User: The target is a halobacterial output domain-containing protein from Haloferacales, possibly just one domain of it, and the binder is an antibody Fv.

Target: MKTHTFDWKSGSEPSVAIVTAVADTVDKSPSLLPPLQQYIEVDSIDTLLLDSAENGRVIQLSFTYAKTDVTVTSDGYGVVEYGP

Starting design: VH: DVQLQESGPSLVKPSQTLSLTCSVTGDSDPRISWSWIRKFPGNRLEYMGYVAYVGIIKYNPSLKSRISITRDTSKNQYYLDLNSVTTEDTATYYCANRNGDYWGQGTLVTVSA VL: DIVLTQSPATLSVTPGNSVSLSCRASQSVYSRLHWYQQKSHESPRLLIKYASTLESGIPSRFSGSGSGTDFTLSINSVETEDFGMYFCQQSRQSPRTFGGGTKLEIK

Predicted structure:
């Protein structure tokens, strides 16, 4: 089991931070991962997280991507879990 | 110091594909997303779509069936293809980063028989 | 799509006076509203990001305010270099959209 925590709030879009964190966790270039947009609605995830962070609403989203389990929270952080 | 330059034909016939290249030079952060925006006669701006460093691509739904944005990261070039153009696609086309800090000079493309 | 309505369409001002430009959104964009300037024969230039944050290198006579659906760009003591088009742009929802613009011209 690998666990990687990341910050999605400090720069680019949440979706970009998610792909970056997953790539780091599985030791691959982002270009070698499946396109995130084939698995989730990227615009909806970005909008939901950014809206919730701005209005103070507490939410948590979880999904599977590139054989990892991704959890992101409206406080600006996320966790990637990889392995058994 | 980042510079963007659009290039491609200035005249395209209806029903053809409009193809443009954005060349990025200078000290660019490789984690930047790049966008295509167009300005119609009459000063209306339209955000066409973007490609992120990590391979995420988003298109304006109004263009979804006709637009393709691709890249060649080894050349630091970003490409726009717009299929089946009509005279209503006549506009000045810009590439820009997603944050809007850097814009190309724009290239006027006229769609005419 | 979120529609941004800018008013007035044209604003005539004598240099030295102050002006305010309005942008109204068809639904809330929170603070994800940005302002651009475009002078004749130039590309758009970002002035204000996230409603009120001044972009690096932009003169302090420019300021932005508002949240939700009602936004204002203010120019204190307009200078001759400020004449041109001004556009608002929202980034809350895809597709990102622009307002129709306000032309700032010399009176």
């Amino acid at each position: 089991m690998k666990t990687h925590t990341f910050d999605w709030k400090s720069g680019s879009e949440p979706s970009v931070a998610i792909v970056t964190a997953v790539a780091d966790t599985v030791d691959k270039s982002p270009s070698l991962l499946p396109p995130l947009q084939q698995y989730i609605e990227v615009d909806s995830i970005d909008t939901l997280l950014l809206d919730s962070a701005e209005n103070g609403r507490v939410i948590q989203l979880s999904f599977t991507y590139a054989k990892t389990d991704v959890t992101v929270t409206s406080d600006g952080y996320g966790v990637v879990e990889y392995g058994p | 110091d980042v510079q963007l330059q659009e290039s491609g034909p200035s005249l395209v016939k209806p029903s053809q594909t409009l193809s443009l290249t954005c060349s990025v030079t200078g000290d660019s952060d490789p984690r930047i997303s790049w966008s295509w925006i167009r300005k119609f006669p009459g000063n209306r701006l339209e955000y066409m779509g973007y490609v992120a460093y990590v391979g995420i691509i988003k298109y304006n739904p109004s263009l979804k069936s006709r637009i393709s944005i691709t890249r060649d990261t080894s050349k630091n070039q970003y490409y726009l293809d717009l299929n089946s153009v009509t005279t209503e696609d006549t506009a000045t086309y810009y590439c820009a980063n997603r944050n809007g800090d850097y814009w190309g000079q724009g290239t006027l493309v006229t769609v005419s028989a | 799509d979120i529609v941004l309505t800018q008013s007035p369409a044209t604003l005539s001002v004598t240099p030295g006076n102050s002006v305010s430009l309005s942008c109204r959104a068809s639904q809330s964009v929170y603070s994800r509203l940005h302002w651009y300037q475009q002078k004749s024969h130039e590309s758009p230039r970002l002035l204000i990001k996230y409603a009120s944050t001044l972009e690096s290198g932009i003169p302090s006579r420019f300021s932005g305010s508002g949240s939700g659906t009602d936004f204002t760009l203010s120019i204190n003591s307009v200078e001759t270099e400020d004449f041109g088009m001004y556009f608002c742009q929202q980034s809350r929802q895809s597709p990102r959209t622009f307002g129709g613009g306000t032309k700032l011209e010399i009176k």

How does the design sit?

Expert: Every structure and outcome here is computed, not measured. Numbering runs sequentially along each chain.

The Fv covers a mostly helical surface. In CDR-H2, heavy-chain Y53, V54 and I56 lie on a hydrophobic patch formed by target V16, V19, P30 and L36. Basic residues meet the target's acids: heavy-chain K58 pairs with D43 and D46, heavy-chain R98 with E13 in a loop, light-chain R32 with D51 and E54, and light-chain R92 with D51. This design is the baseline until a candidate beats it.

User: What happens with light-chain Y30→R and S31→T?

Expert: Computed binding goes down sharply. In CDR-L1, Y30 rests on target D51 and E54 and hydrogen-bonds to N55, while S31 only grazes E54. Arginine might seem suited to those acids, but the candidate has no reliable pose, and the mutations cannot be judged separately.

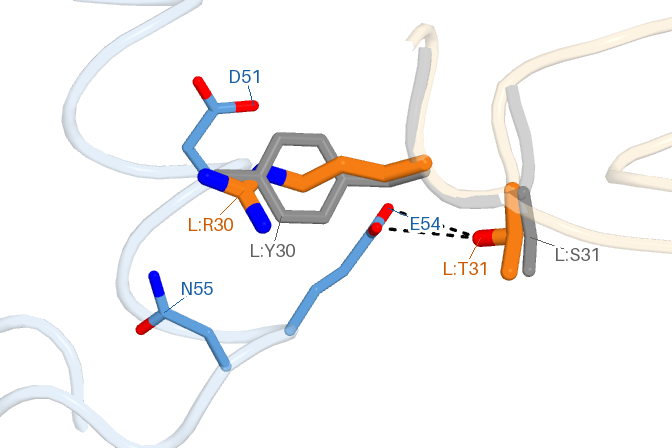
Light-chain Y30→R and S31→T near target D51, E54 and N55, with old side chains gray, new ones orange and target residues blue. These views use one predicted model apiece and draw its polar contacts as dashes; the text follows the consensus of the predictions, so the two can differ.

User: And heavy-chain K58→D with light-chain R92→T?

Expert: The pair is predicted to be deleterious, and its placement is uncertain. It removes the positive charges facing target D43, D46 and D51. The new aspartate would plausibly repel the first two.

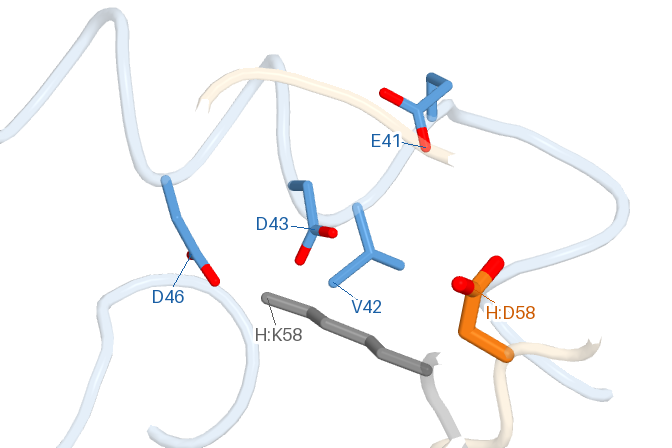
Heavy-chain K58→D with target E41, V42, D43 and D46.

User: Light-chain R32→N on its own?

Expert: The modelled interaction gets much weaker. R32 lies against target L50 and forms salt bridges with D51 and E54. Short, neutral asparagine gives no dependable pose, suggesting that this position needs reach, charge or both.

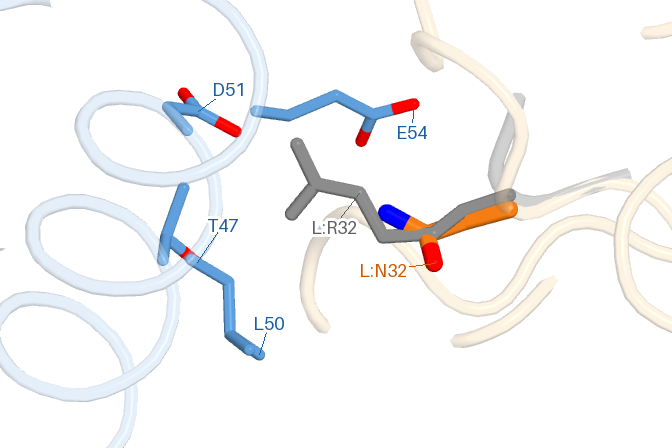
Light-chain R32→N, overlaid on the earlier pose, with target T47, L50, D51 and E54.

User: How about heavy-chain I57→Y and light-chain Q93→K?

Expert: This candidate is superior by the score and becomes the baseline. Y57 only brushes target Q37, as isoleucine does, but K93 in CDR-L3 settles against T47. Extra positive charge may suit this acidic surface. However, light-chain R92 and S94 lose hydrogen bonds to target T47 and D43, so the contacts explain the gain poorly.

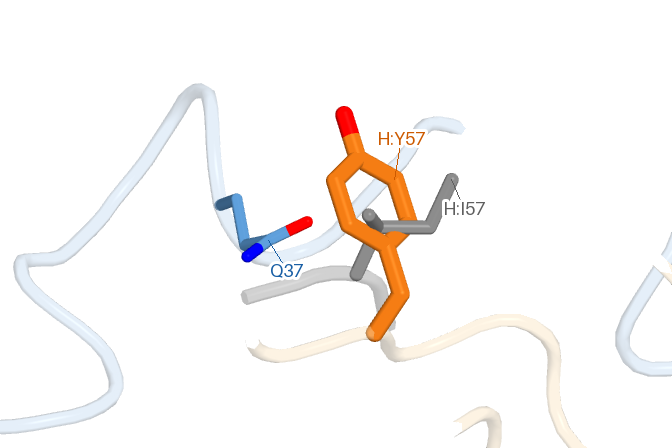
Heavy-chain I57→Y beside target Q37.

User: Heavy-chain R98→L with light-chain S94→T?

Expert: Computed binding goes up, and both mutations join the baseline. T94 hydrogen-bonds to target D43, which serine now hardly reaches. In CDR-H3, leucine gives up the salt bridge to target E13. That may be affordable because light-chain R96 pairs with E13 in this design.

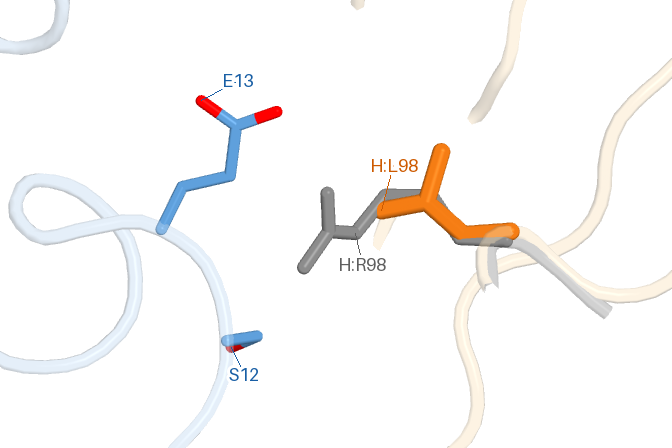
Heavy-chain R98→L near target S12 and E13.

User: What do light-chain Y30→P and S31→P do?

Expert: They weaken the modelled interaction. P30 touches only target E54, losing tyrosine's contacts with D51 and N55, and P31 lacks serine's backbone hydrogen bond to E54. Proline has no amide hydrogen and may distort the loop: light-chain R32 trades both salt bridges for the backbone of target G11 and S12.

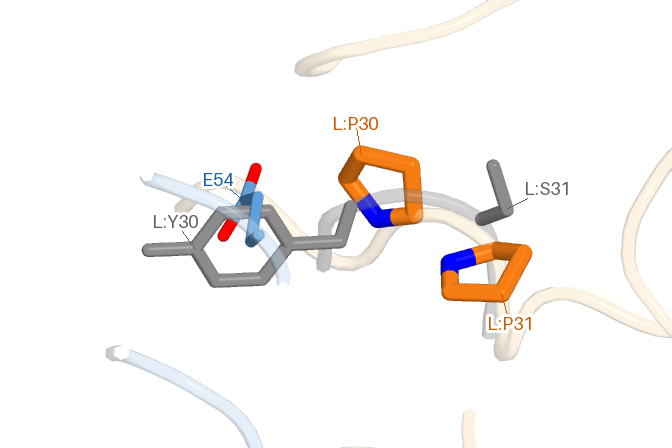
Light-chain Y30→P and S31→P near target E54, with the old binder overlaid on the new pose.

User: Heavy-chain G55→A and light-chain Y30→F?

Expert: The result is inferior by the score. A55 gains a backbone hydrogen bond to target L36. F30 still covers target D51 and E54 but loses N55, having no hydroxyl to bond with it. That loss may matter, though the alanine could also be responsible.

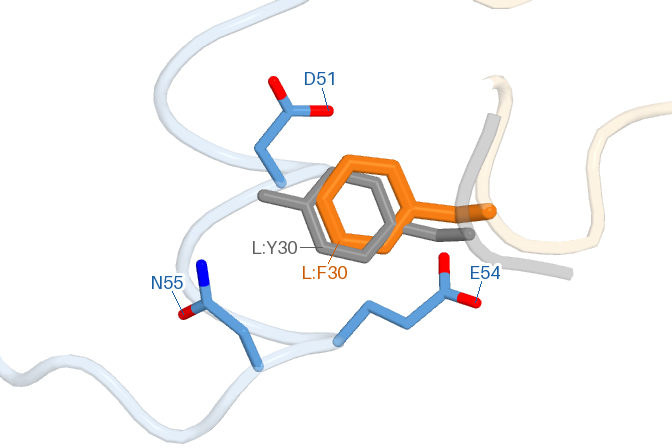
Light-chain Y30→F with target D51, E54 and N55.

User: Heavy-chain A52→F with Y53→P?

Expert: These are predicted to be strongly deleterious. F52 gains packing on target E13 and V16, but P53 loses tyrosine's contact with V16 and its hydrogen bond to T20. Light-chain R32 also lets go of target D51, so a reshaped CDR-H2 may shift the whole Fv.

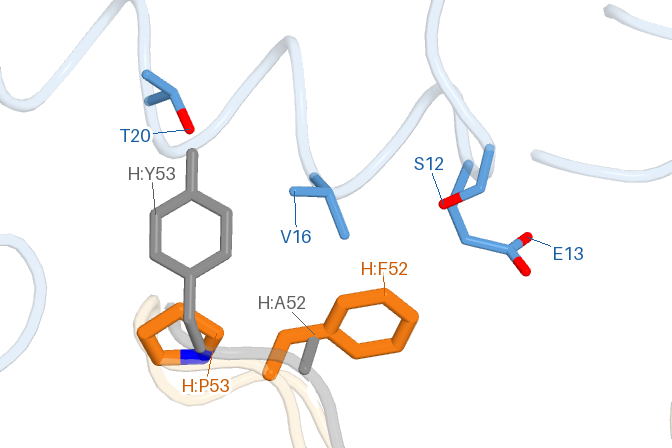
Heavy-chain A52→F and Y53→P with target S12, E13, V16 and T20.

User: What about heavy-chain L98→Y and light-chain Y30→K?

Expert: Computed binding falls. Y98 hydrogen-bonds to target E13, but light-chain R96 loses its salt bridge there. K30 touches only target D51, giving up E54 and N55. Positive charge appears to be a poor substitute for the tyrosine's broad ring and hydroxyl.

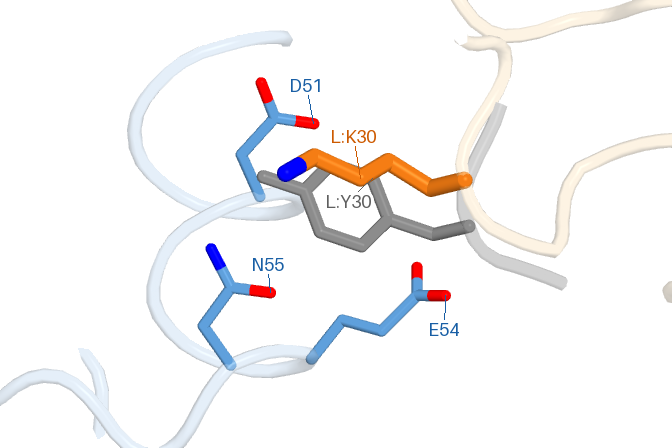
Light-chain Y30→K with target D51, E54 and N55.

User: Heavy-chain I56→P and Y57→F?

Expert: The modelled interaction becomes far weaker. Local contacts do not explain it: P56 still meets target S15, V16 and V19, and F57 keeps the packing and backbone hydrogen bond that Y57 now makes with Q37. Further away, light-chain Y30 and S31 lose hydrogen bonds to target N55 and E54, perhaps through a change in docking angle.

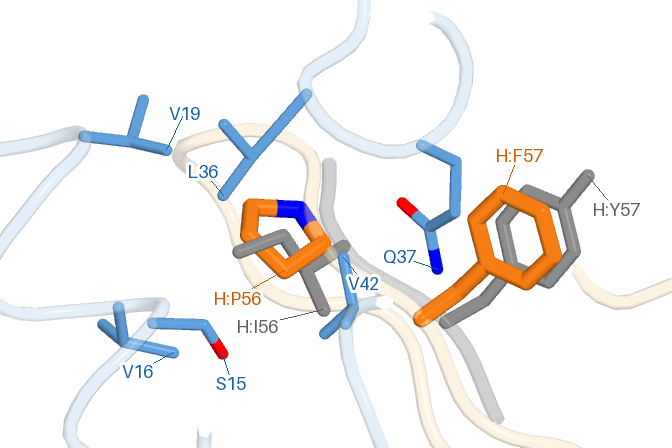
Heavy-chain I56→P and Y57→F with target S15, V16, V19, L36, Q37 and V42.

User: Heavy-chain Y53→D together with light-chain Y30→A?

Expert: By the score, this is inferior to the baseline. D53 leaves target V16 and T20 and merely skims P30, while A30 reaches only E54. Light-chain R32 loses both salt bridges. The smaller side chains probably leave both ends of the interface less supported.

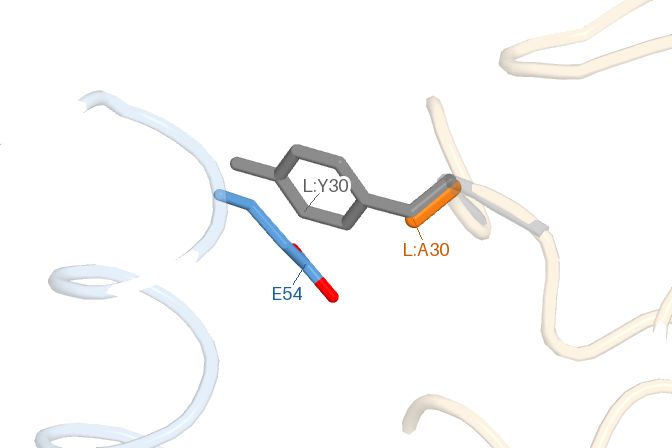
Light-chain Y30→A near target E54, with the old binder overlaid on the new pose.

User: And heavy-chain Y57→L with light-chain T94→S?

Expert: Computed binding drops steeply. L57 loses the backbone hydrogen bond and most contact with target Q37, S94 loses the hydrogen bond to D43, and light-chain R32 leaves its acidic partners. This fits a preference for tyrosine and threonine here, without showing which matters more.

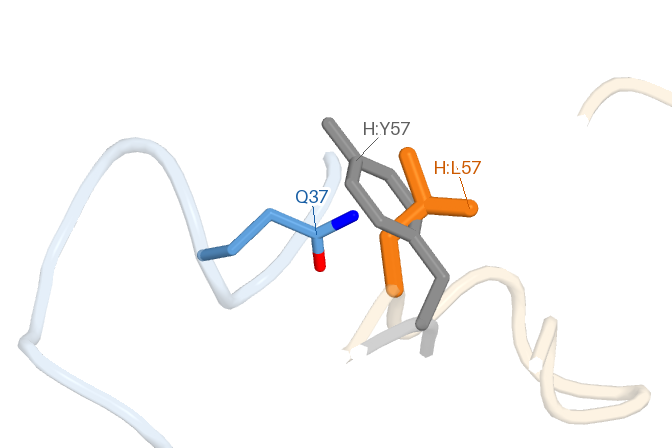
Heavy-chain Y57→L beside target Q37.

User: Heavy-chain Y53→L and Y57→E?

Expert: The prediction is strongly deleterious, with no trustworthy pose. Leucine cannot supply Y53's hydrogen bond to target T20, and glutamate replaces the ring on Q37 with a charge that this acidic target may repel.

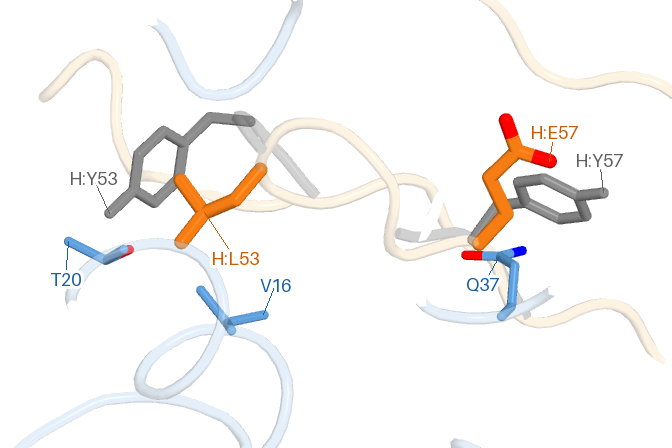
Heavy-chain Y53→L and Y57→E, overlaid on the earlier pose, with target V16, T20 and Q37.

User: What does heavy-chain S33→N do?

Expert: It is predicted to be beneficial, and the baseline takes it on. In CDR-H1, serine has no consistent target contact, whereas asparagine just reaches V16. Heavy-chain I56 also gains packing on target L36. Some inferior candidates share that contact, so the cause of the gain is unclear.

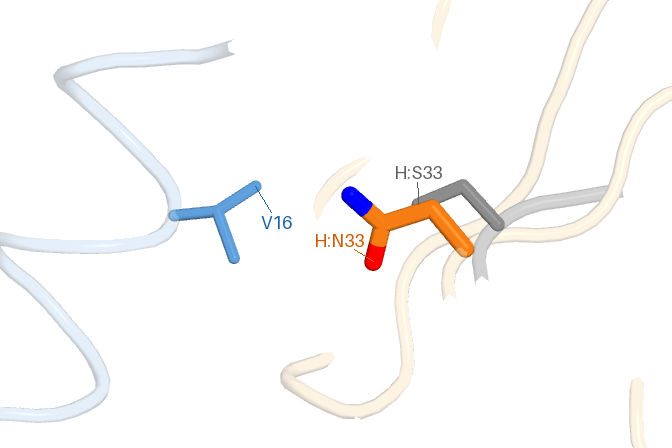
Heavy-chain S33→N near target V16.

User: Heavy-chain V54→I?

Expert: Computed binding goes down by a large margin, and the pose becomes unreliable. Valine nestles among target V16, V19, T20 and P30. Isoleucine is just one carbon larger, which suggests a snug site with no spare room.

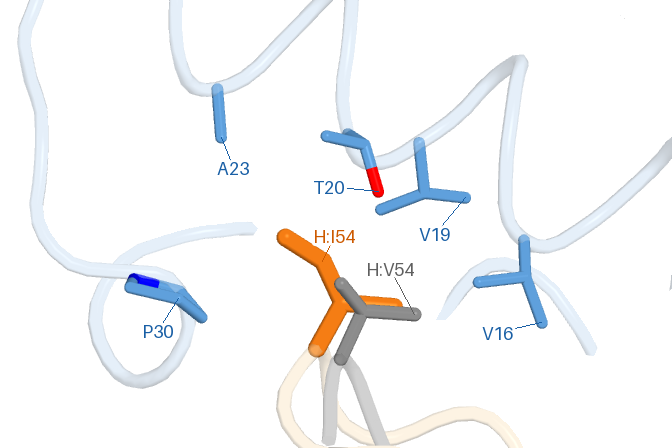
Heavy-chain V54→I with target V16, V19, T20, A23 and P30.

User: Heavy-chain L98→F and light-chain R92→A?

Expert: This candidate is far inferior by the score. F98 lies against target E13, as leucine now does, but A92 loses the salt bridge to D51. Light-chain Y30 and S31 also lose bonds to target N55 and E54. Removing the arginine is the more visible cause, though it is not isolated.

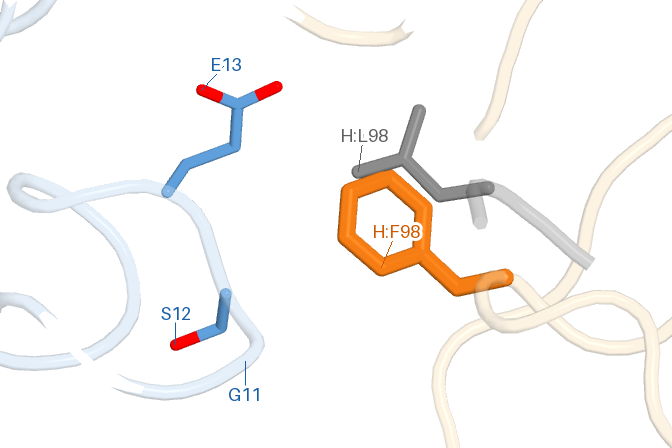
Heavy-chain L98→F with target G11, S12 and E13.

User: How about heavy-chain V54→K with light-chain R96→Y?

Expert: The modelled interaction weakens greatly, and no pose is convincing. Lysine would put a long, charged side chain into valine's hydrophobic site, while tyrosine cannot keep R96's salt bridge to target E13. Either could be costly.

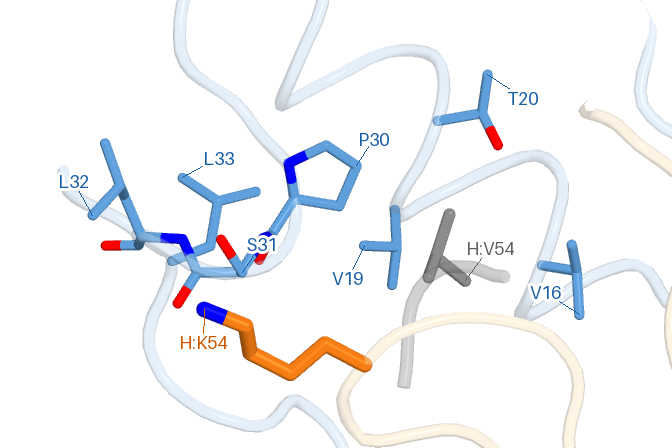
Heavy-chain V54→K, overlaid on the earlier pose, with target V16, V19, T20, P30, S31, L32 and L33.

User: Heavy-chain Y50→L and G55→S?

Expert: Together they are predicted to be deleterious. S55 hydrogen-bonds to the backbone of target P30 and L33, where glycine only grazes Q37. But L50 loses tyrosine's packing on target E13, and heavy-chain I56 loses V42. The new bonds apparently do not make up for that.

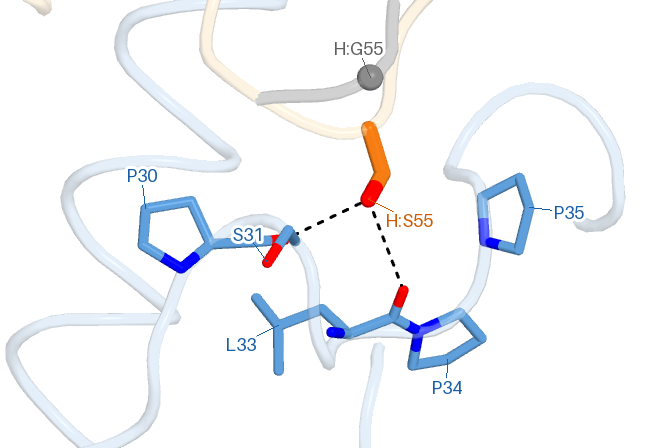
Heavy-chain G55→S with target P30, S31, L33, P34 and P35.

User: Which design is best overall?

Expert: The one carrying heavy-chain S33→N, I57→Y and R98→L with light-chain Q93→K and S94→T. It is far superior to the start by the score, and its predicted interface is moderately confident.

Final design: VH: DVQLQESGPSLVKPSQTLSLTCSVTGDSDPRINWSWIRKFPGNRLEYMGYVAYVGIYKYNPSLKSRISITRDTSKNQYYLDLNSVTTEDTATYYCANLNGDYWGQGTLVTVSA VL: DIVLTQSPATLSVTPGNSVSLSCRASQSVYSRLHWYQQKSHESPRLLIKYASTLESGIPSRFSGSGSGTDFTLSINSVETEDFGMYFCQQSRKTPRTFGGGTKLEIK

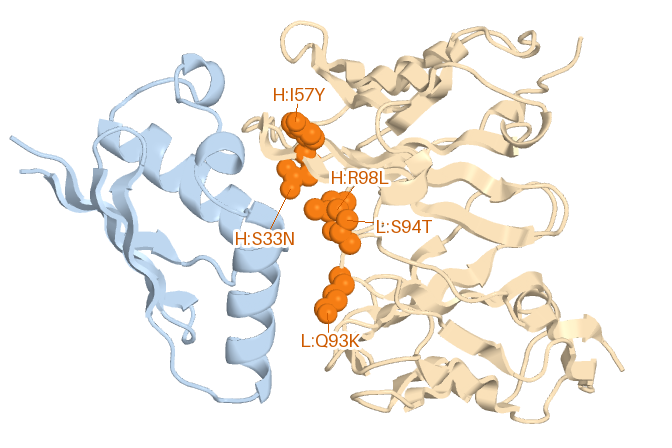
The final complex, with the target pale blue, the binder pale orange and side chains that differ from the start as orange spheres.

User: What does this target want from a binder?

Expert: The predictions favor a close hydrophobic fit beside well-placed positive charges. On the heavy chain, that means valine at 54 and isoleucine at 56 on the target's V16 and V19 patch, flanked by tyrosines at 50, 53 and 57, with asparagine at 33. Heavy-chain K58 and light-chain R32, R92 and R96 pair with target E13, D43, D46, D51 and E54, while heavy-chain 98 can be leucine. Light-chain Y30, S31 and T94 supply hydrogen bonds to target N55, E54 and D43.

The clearest things to avoid, each shown by a single mutation, are enlarging heavy-chain V54 and swapping light-chain R32 for a short, neutral residue. Paired mutations also argue, less decisively, against prolines in CDR-H2 or CDR-L1, added acidic residues and replacing light-chain Y30.